How can a binder grip a surface on which glutamates and exposed backbone lie among a few nonpolar groups? Polar atoms give up water when they are covered, and they need well-placed partners in return. This problem was posed by a bacterial CoA-binding domain-containing protein, at a site formed from the end of a helix and neighboring strands and loops.

Target sequence: METVAVVGASPLKDRYSNKAINMLNEYGHTPVPIAFKHKTIEGETVYQGLSDIPHPIDTVTMYVGVPRQEKIIKDILALKPKRVIFNPNTENPAVYDRLRSAGIQVQEACTLVLLKTNQY

Starting nanobody sequence: QVKLEESGGGLVQAGGSLRLSCAASGRTDSINKMGWFRQTPGKERELVAAIISKVGRTHYADSVKGRFTISRDNAKSTVYLQMNSLKPEDTAVYYCAARERGSYPLYWGPGTQVTVSS

Co-folded model of the target and the binder:
């Protein structure tokens, strides 16, 4: 049971990041949406950046593409979660060695698939 | 806002059974998860079992799988922990906890002692 930052969260129910928030809750985790807009998404408090979260984070699940990741990676290194999951179309191999050297597990996977298959 | 009260703790011999109850009162409609933690002196609280209010999915610590069962009364905000095949290492203070959606801190009950004698 983890606290999970969802970077690139959306209130739109057909988006994978929105489905991830609901499925994380369903599986007993605590989703923490990160988005530029909105005060709540799926009943959860939204933060504008990882640095704004007032508590520890176990896992970061990435739903933004590489061009938007530069500051997010810096914030992840400061946050020091146990793991970062790069969902499809968010993969950024150029940063994986930096993350791993900081003691952060890196995983390329669909978060929904990990949850559904009990591999999370 | 939300108040949790445990009952059902006590002393039992190894191999025995106990059933814990947790009644939630107050503003309970936003609670999305309830469960049980336990703590021995000098250690952090550990999750024992949880039930997800929306879908009824359950989760158990590996050390209690197959021995403990969490359930709830959907007509009332009451959660139960059936504890079978108790072992001395199950001795702890058992706390009911509830999570409100949109909030990080859990609501906690005062705790109930469970003591399993060998």
């Amino acid at each position: 049971m983890e606290t999970v930052a969802v970077v690139g969260a959306s209130p739109l129910k057909d988006r994978y990041s929105n489905k991830a928030i609901n499925m994380l809750n369903e599986y007993g985790h605590t989703p923490v949406p990160i988005a530029f807009k909105h005060k709540t998404i799926e009943g959860e408090t939204v933060y504008q950046g990882l640095s704004d979260i007032p508590h520890p984070i176990d896992t970061v699940t990435m739903y933004v593409g590489v061009p938007r990741q530069e500051k997010i990676i810096k914030d992840i290194l400061a946050l020091k979660p146990k793991r970062v999951i790069f969902n499809p179309n968010t993969e950024n191999p150029a940063v994986y060695d930096r993350l791993r050297s900081a003691g952060i597990q890196v995983q390329e996977a669909c978060t929904l698939v990990l949850l559904k298959t009990n591999q999370y | 806002q939300v108040k949790l009260e445990e009952s059902g703790g006590g002393l039992v011999q190894a191999g025995g059974s106990l059933r814990l109850s947790c009644a939630a009162s107050g503003r309970t409609d936003s609670i999305n998860k309830m469960g049980w933690f336990r703590q021995t002196p000098g250690k952090e609280r550990e999750l024992v079992a949880a039930i997800i209010s929306k879908v009824g999915r359950t989760h158990y610590a590996d050390s209690v799988k197959g021995r403990f069962t969490i359930s709830r009364d959907n007509a009332k905000s009451t959660v139960y922990l059936q504890m079978n095949s108790l072992k001395p290492e199950d001795t702890a203070v058992y706390y009911c906890a509830a999570r409100e959606r949109g909030s990080y801190p859990l609501y906690w009950g005062p705790g109930t002692q469970v003591t399993v004698s060998s």

Residues were numbered sequentially along each chain, without an antibody numbering scheme. All structures and binding effects described here came from computation, and none was measured. Each candidate carried one substitution in the nanobody and was compared with the running best, initially the starting design.

## Candidate 1: Y104S

The Y104S variant was predicted to be a far worse binder than the running best. In CDR3, the ring of Y104 had rested against target T3 and H55, whereas the serine variant could not be placed with confidence. Serine kept a hydroxyl but presumably lacked the reach and surface of the ring.

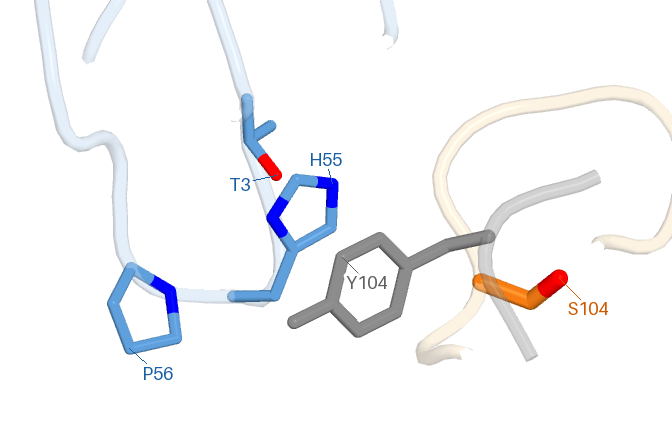
Y104S beside target T3, H55 and P56, with the old side chain gray, the new one orange and target residues blue. Each close-up shows one of several predicted models, with close polar atoms joined by dashes; a bond that most other predictions lack is treated as absent in the text.

## Candidate 2: I52V

Introducing I52V was expected to make binding tighter. I52, in CDR2, had touched target E26 and G28; valine, one carbon smaller, touched only E26. The gain despite a lost contact suggested that a smaller branched side chain sat more comfortably against the helix end. I52V was carried forward.

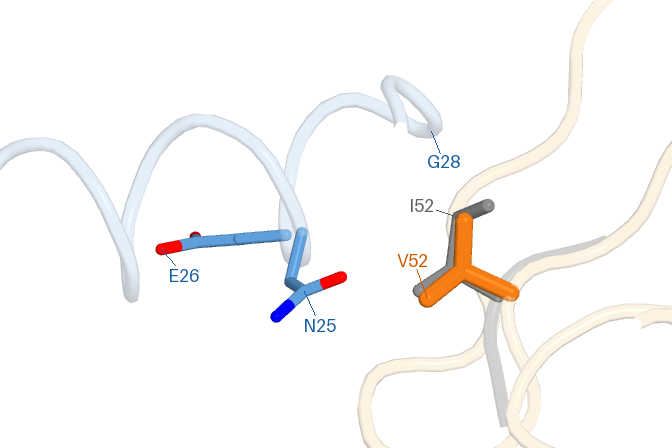
I52V with target N25, E26 and G28.

## Candidate 3: S53L

For S53L, the computed result was a gain in binding over the running best. Neither serine nor leucine at this CDR2 position made lasting contact with the target, so the contacts offered no explanation. The substitution was kept alongside I52V.

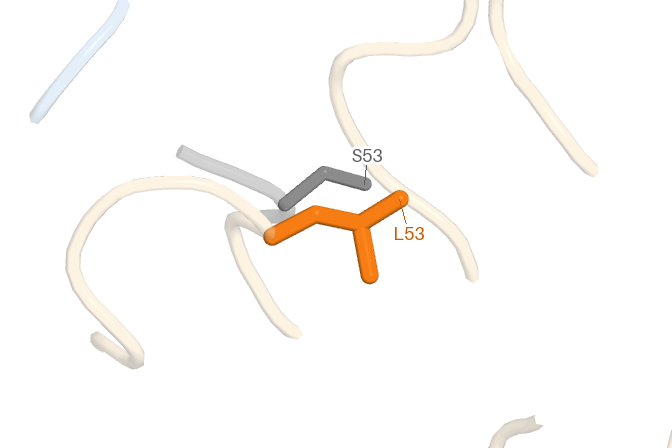
S53L, with no target residue near enough to be drawn.

## Candidate 4: Y104S

On the updated background, Y104S was again predicted to be a much poorer binder than the running best. Y104 now leaned only on target H55, yet its replacement left the binding arrangement uncertain. Even this more limited ring contact appeared to matter.

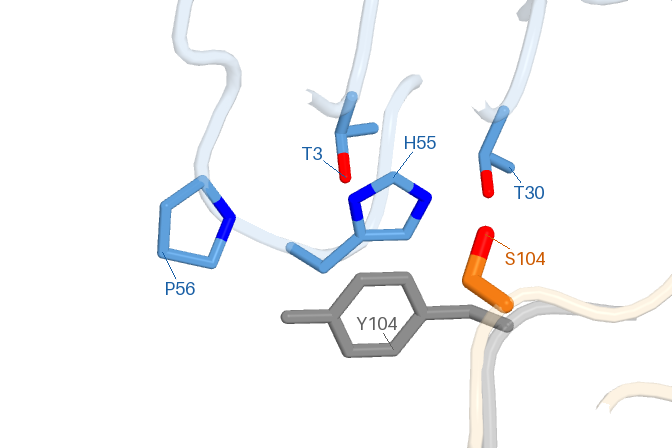
Y104S with target T3, T30, H55 and P56.

## Candidate 5: K33T

Adding K33T was expected to make binding far weaker. K33, in CDR1, had lain against target M1 and G28 and formed hydrogen bonds to the G28 backbone and to T30. The threonine variant had no reliable placement, probably because its short side chain could not reach those partners.

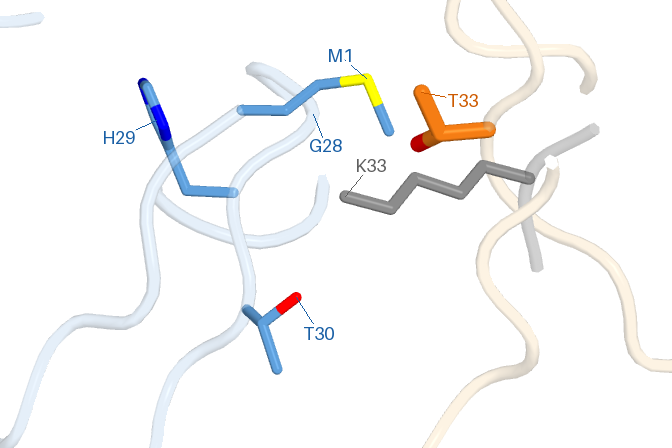
K33T with target M1, G28, H29 and T30.

## Candidate 6: K33D

Modelled binding of the K33D variant showed a large loss relative to the running best. No dependable complex emerged. Aspartate was short, like threonine, and it could not replace lysine as a hydrogen-bond donor to the backbone carbonyl of target G28.

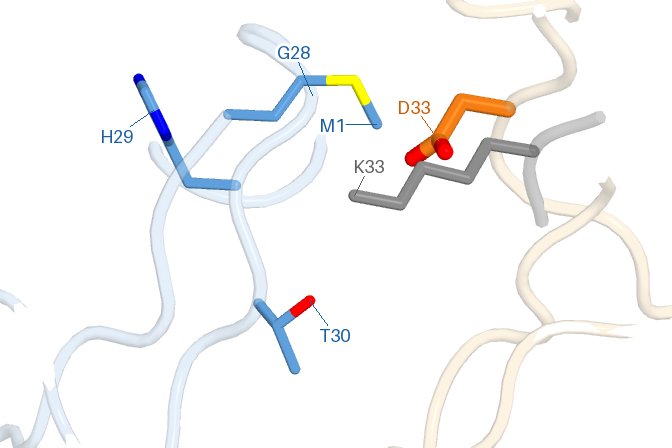
K33D with target M1, G28, H29 and T30.

## Candidate 7: V52L

The V52L variant was predicted to bind far less well than the running best. V52 had nestled against target E26, but with leucine the docking became uncertain. Since its isomer isoleucine had been accommodated, shape seemed important: leucine branches one carbon farther from the backbone.

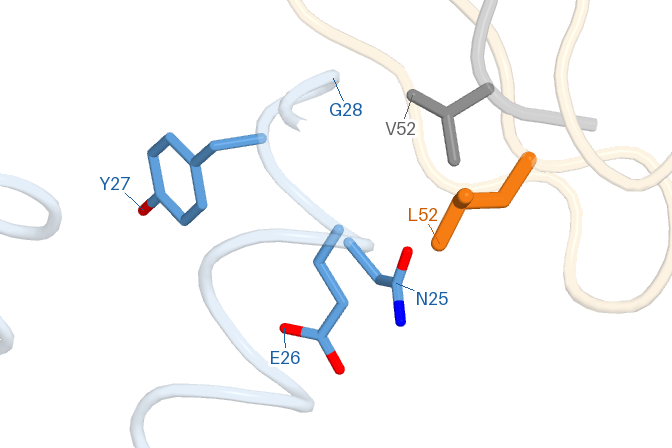
V52L with target N25, E26, Y27 and G28.

## Candidate 8: G102L

Introducing G102L was expected to weaken binding greatly. The backbone of G102, in CDR3, had hydrogen-bonded to target E44 and T45, and the leucine variant found no convincing fit. A side chain may have obstructed this close approach or disfavored a loop conformation open to glycine.

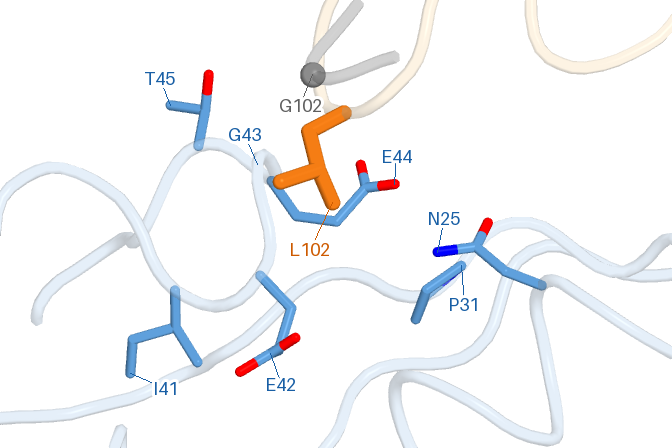
G102L laid onto the earlier design's pose, near target E42, G43, E44 and T45.

## Candidate 9: V52H

For V52H, the computed result was a steep loss in binding relative to the running best. Valine's contact with target E26 gave way to an unresolved arrangement. Histidine could in principle hydrogen-bond to a glutamate, but its ring was probably too bulky here.

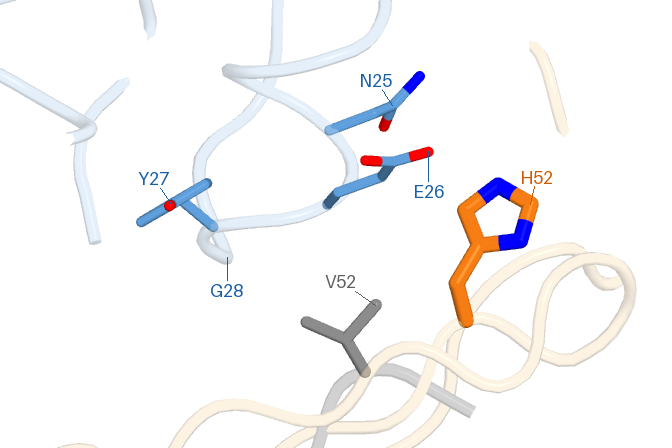
V52H with target N25, E26, Y27 and G28.

## Candidate 10: R101K

The R101K variant was predicted to be a better binder than the running best. R101, in CDR3, had hydrogen-bonded to the backbone of target E42 and touched G43. Lysine preserved both interactions and also lay against E44. Its slimmer tip may have fitted this acidic loop better while retaining the positive charge. R101K joined the running best.

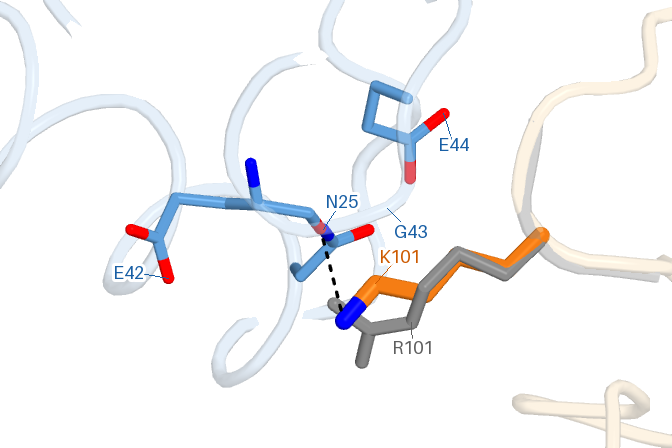
R101K with target N25, E42, G43 and E44.

## Candidate 11: K33T

Adding K33T to this newer background was expected to make binding much weaker. Lysine's hydrogen bonds to the target's G28 backbone and T30 disappeared, and threonine merely grazed M1, N25 and G28. The nanobody's R99 gained a hydrogen bond to T30, which evidently did not compensate.

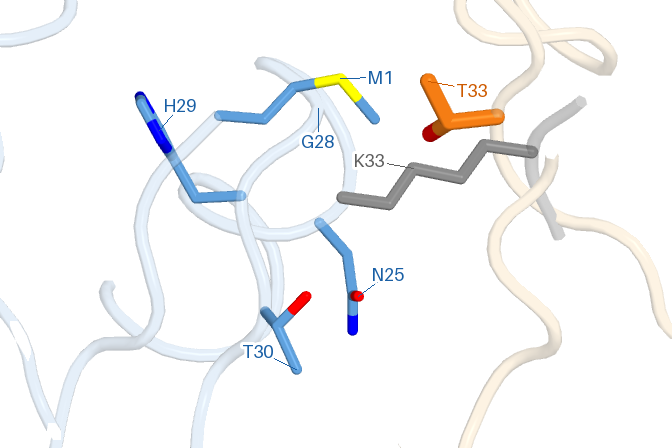
K33T with target M1, N25, G28 and T30.

## Candidate 12: R57L

Modelled binding of the R57L variant fell far below that of the running best. R57, in CDR2, had hydrogen-bonded to the backbone of target E26 and rested against Y27. Leucine, which yielded no trustworthy complex, offered nonpolar surface but apparently could not make up for arginine's reach and donor groups.

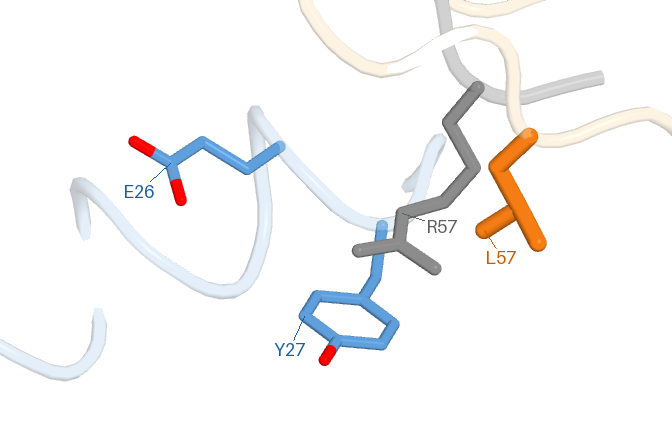
R57L with target E26 and Y27.

## Candidate 13: K101N

The K101N variant was predicted to be a far worse binder than the running best. Lysine's hydrogen bond to the target's E42 backbone and its contacts with G43 and E44 gave way to an uncertain placement. Asparagine could donate hydrogen bonds, but was probably too short and also lacked the charge.

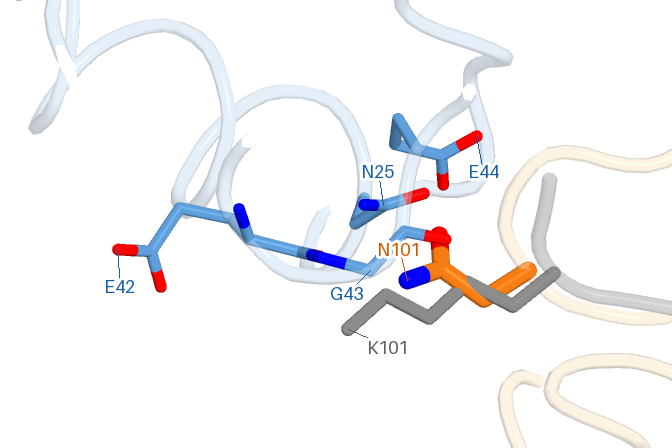
K101N laid onto the earlier design's pose, near target N25, E42, G43 and E44.

## Candidate 14: R57H

Introducing R57H was expected to weaken binding sharply. Histidine only brushed target E26, losing arginine's backbone hydrogen bond and its contact with Y27. Together with leucine, this suggested that the position needed length and positive charge, and that a shorter polar group would not suffice.

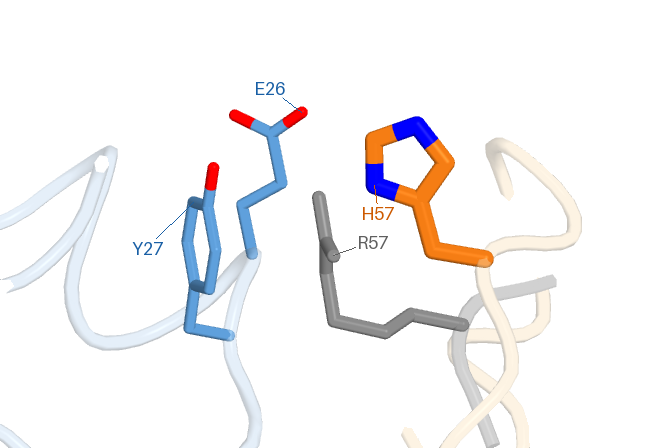
R57H with target E26 and Y27.

## Candidate 15: K101Q

For K101Q, the computed result was a loss in binding relative to the running best. Glutamine kept the hydrogen bond to the target's E42 backbone and the contact with G43, and it hydrogen-bonded to E44. The nanobody's G102 also gained a backbone-to-backbone bond with G43. A loss despite these added bonds pointed to the value of positive charge beside the glutamates.

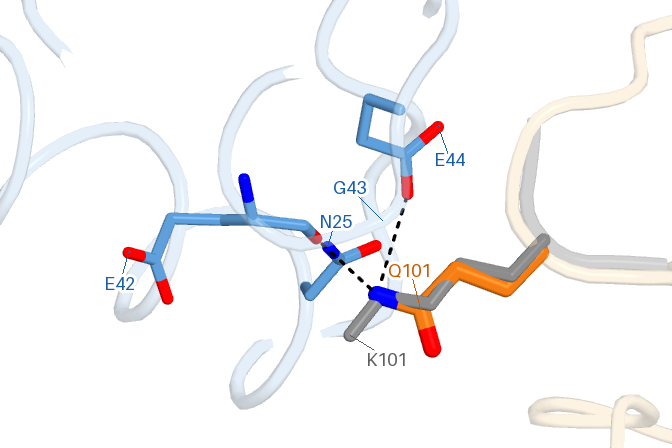
K101Q with target N25, E42, G43 and E44.

## Candidate 16: R99H

The R99H variant was predicted to bind far more poorly than the running best. R99, in CDR3, had hydrogen-bonded to target N25, lain against T30 and formed a salt bridge with E44. The histidine variant could not be positioned reliably; shorter and mostly neutral, its ring was unlikely to span all those partners.

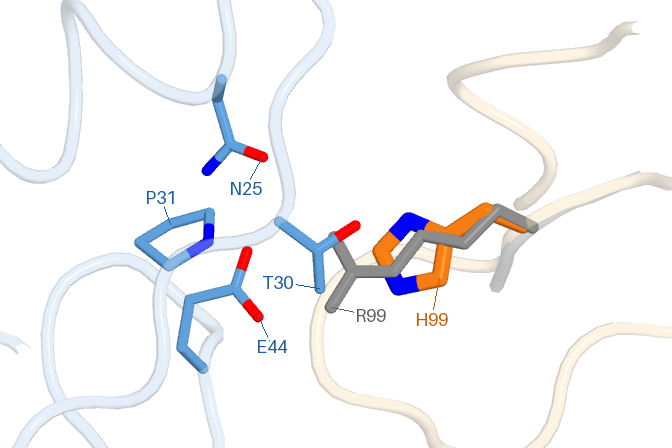
R99H with target N25, T30, P31 and E44.

## Candidate 17: N32H

Adding N32H was expected to make binding far weaker. N32, in CDR1, had hydrogen-bonded to target N25, whereas histidine left the complex poorly defined. The larger ring may have been unable to reproduce the geometry of the amide pair.

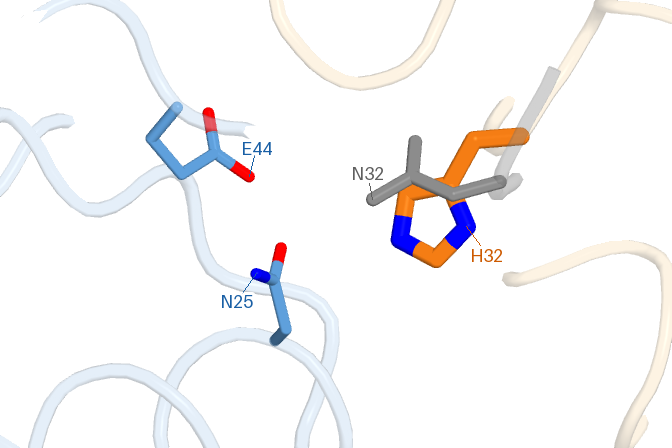
N32H with target N25 and E44.

## Candidate 18: K101F

Modelled binding of the K101F variant showed a large loss against the running best. Phenylalanine lost lysine's hydrogen bond to the target's E42 backbone and only skimmed N25, E42, G43 and E44, although the nanobody's G102 gained a backbone bond with G43. An uncharged ring with no donor seemed ill suited to this acidic loop.

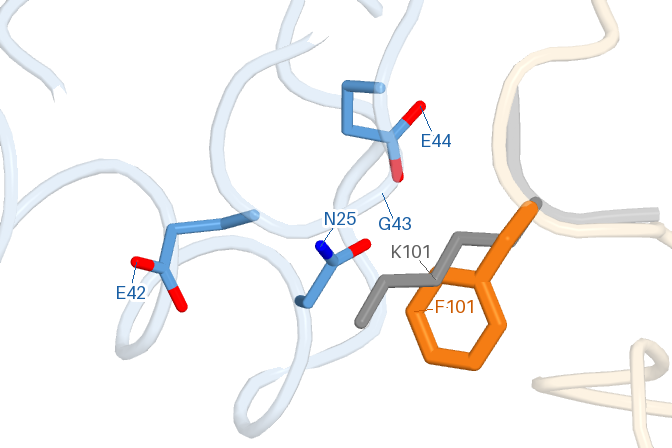
K101F with target N25, E42, G43 and E44.

## Candidate 19: V52K

The V52K variant was predicted to be a much worse binder than the running best. Valine had touched target E26, but lysine produced no credible docking despite its complementary charge. As with leucine and histidine, the likely difficulty was fitting a larger side chain that lacked branching next to the backbone.

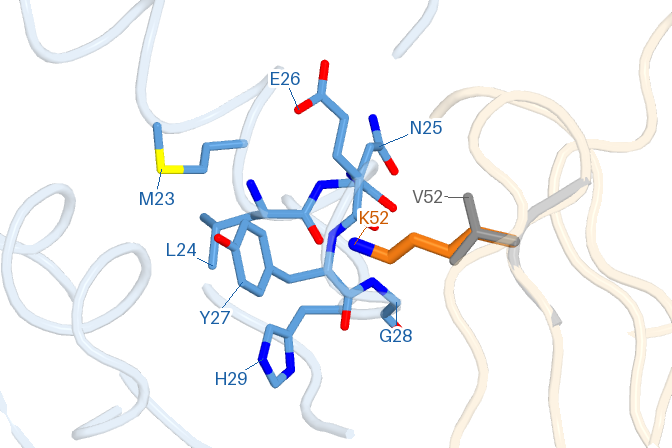
V52K laid onto the earlier design's pose, near target N25, E26, Y27 and G28.

## What the site favored

The best design combined I52V, S53L and R101K. It was predicted to bind far better than the starting nanobody, with a confidently modelled interface.

Final sequence: QVKLEESGGGLVQAGGSLRLSCAASGRTDSINKMGWFRQTPGKERELVAAIVLKVGRTHYADSVKGRFTISRDNAKSTVYLQMNSLKPEDTAVYYCAAREKGSYPLYWGPGTQVTVSS

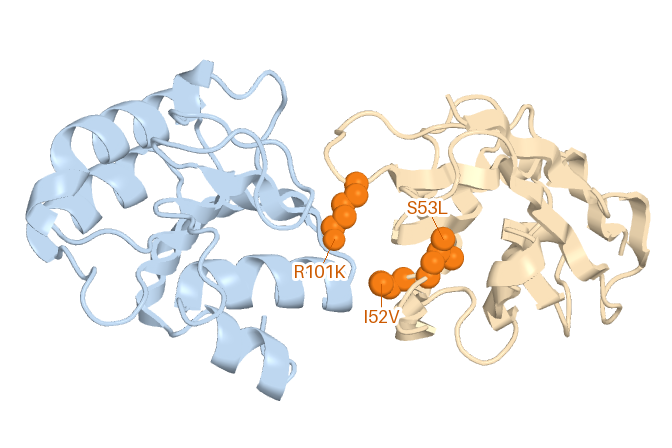
The final complex, with the target pale blue, the nanobody pale orange and side chains that differ from the start as orange spheres.

The predictions favored long, positively charged donors at four nanobody positions: K33 for the target's G28 backbone and T30, R57 for the E26 backbone, R99 for N25 and E44, and K101 for the E42 backbone. At 101, lysine was preferred to arginine, and neutral glutamine cost less than asparagine or phenylalanine.

Elsewhere they favored particular shapes in the nanobody: an amide at 32 facing target N25, compact valine at 52 against E26, glycine at 102 beside E44 and T45, and tyrosine at 104 against H55. Leucine at 53 helped without steady contact. The nanobody's L47, A50 and H59 touched target M1, and its V55 touched E26, but these positions were not varied.

The changes to avoid, by these predictions, were shortening or neutralizing the basic side chains, adding bulk at 32, 52 or 102, and removing the ring at 104. Positive charge appeared useful only where the side chain carrying it also fitted.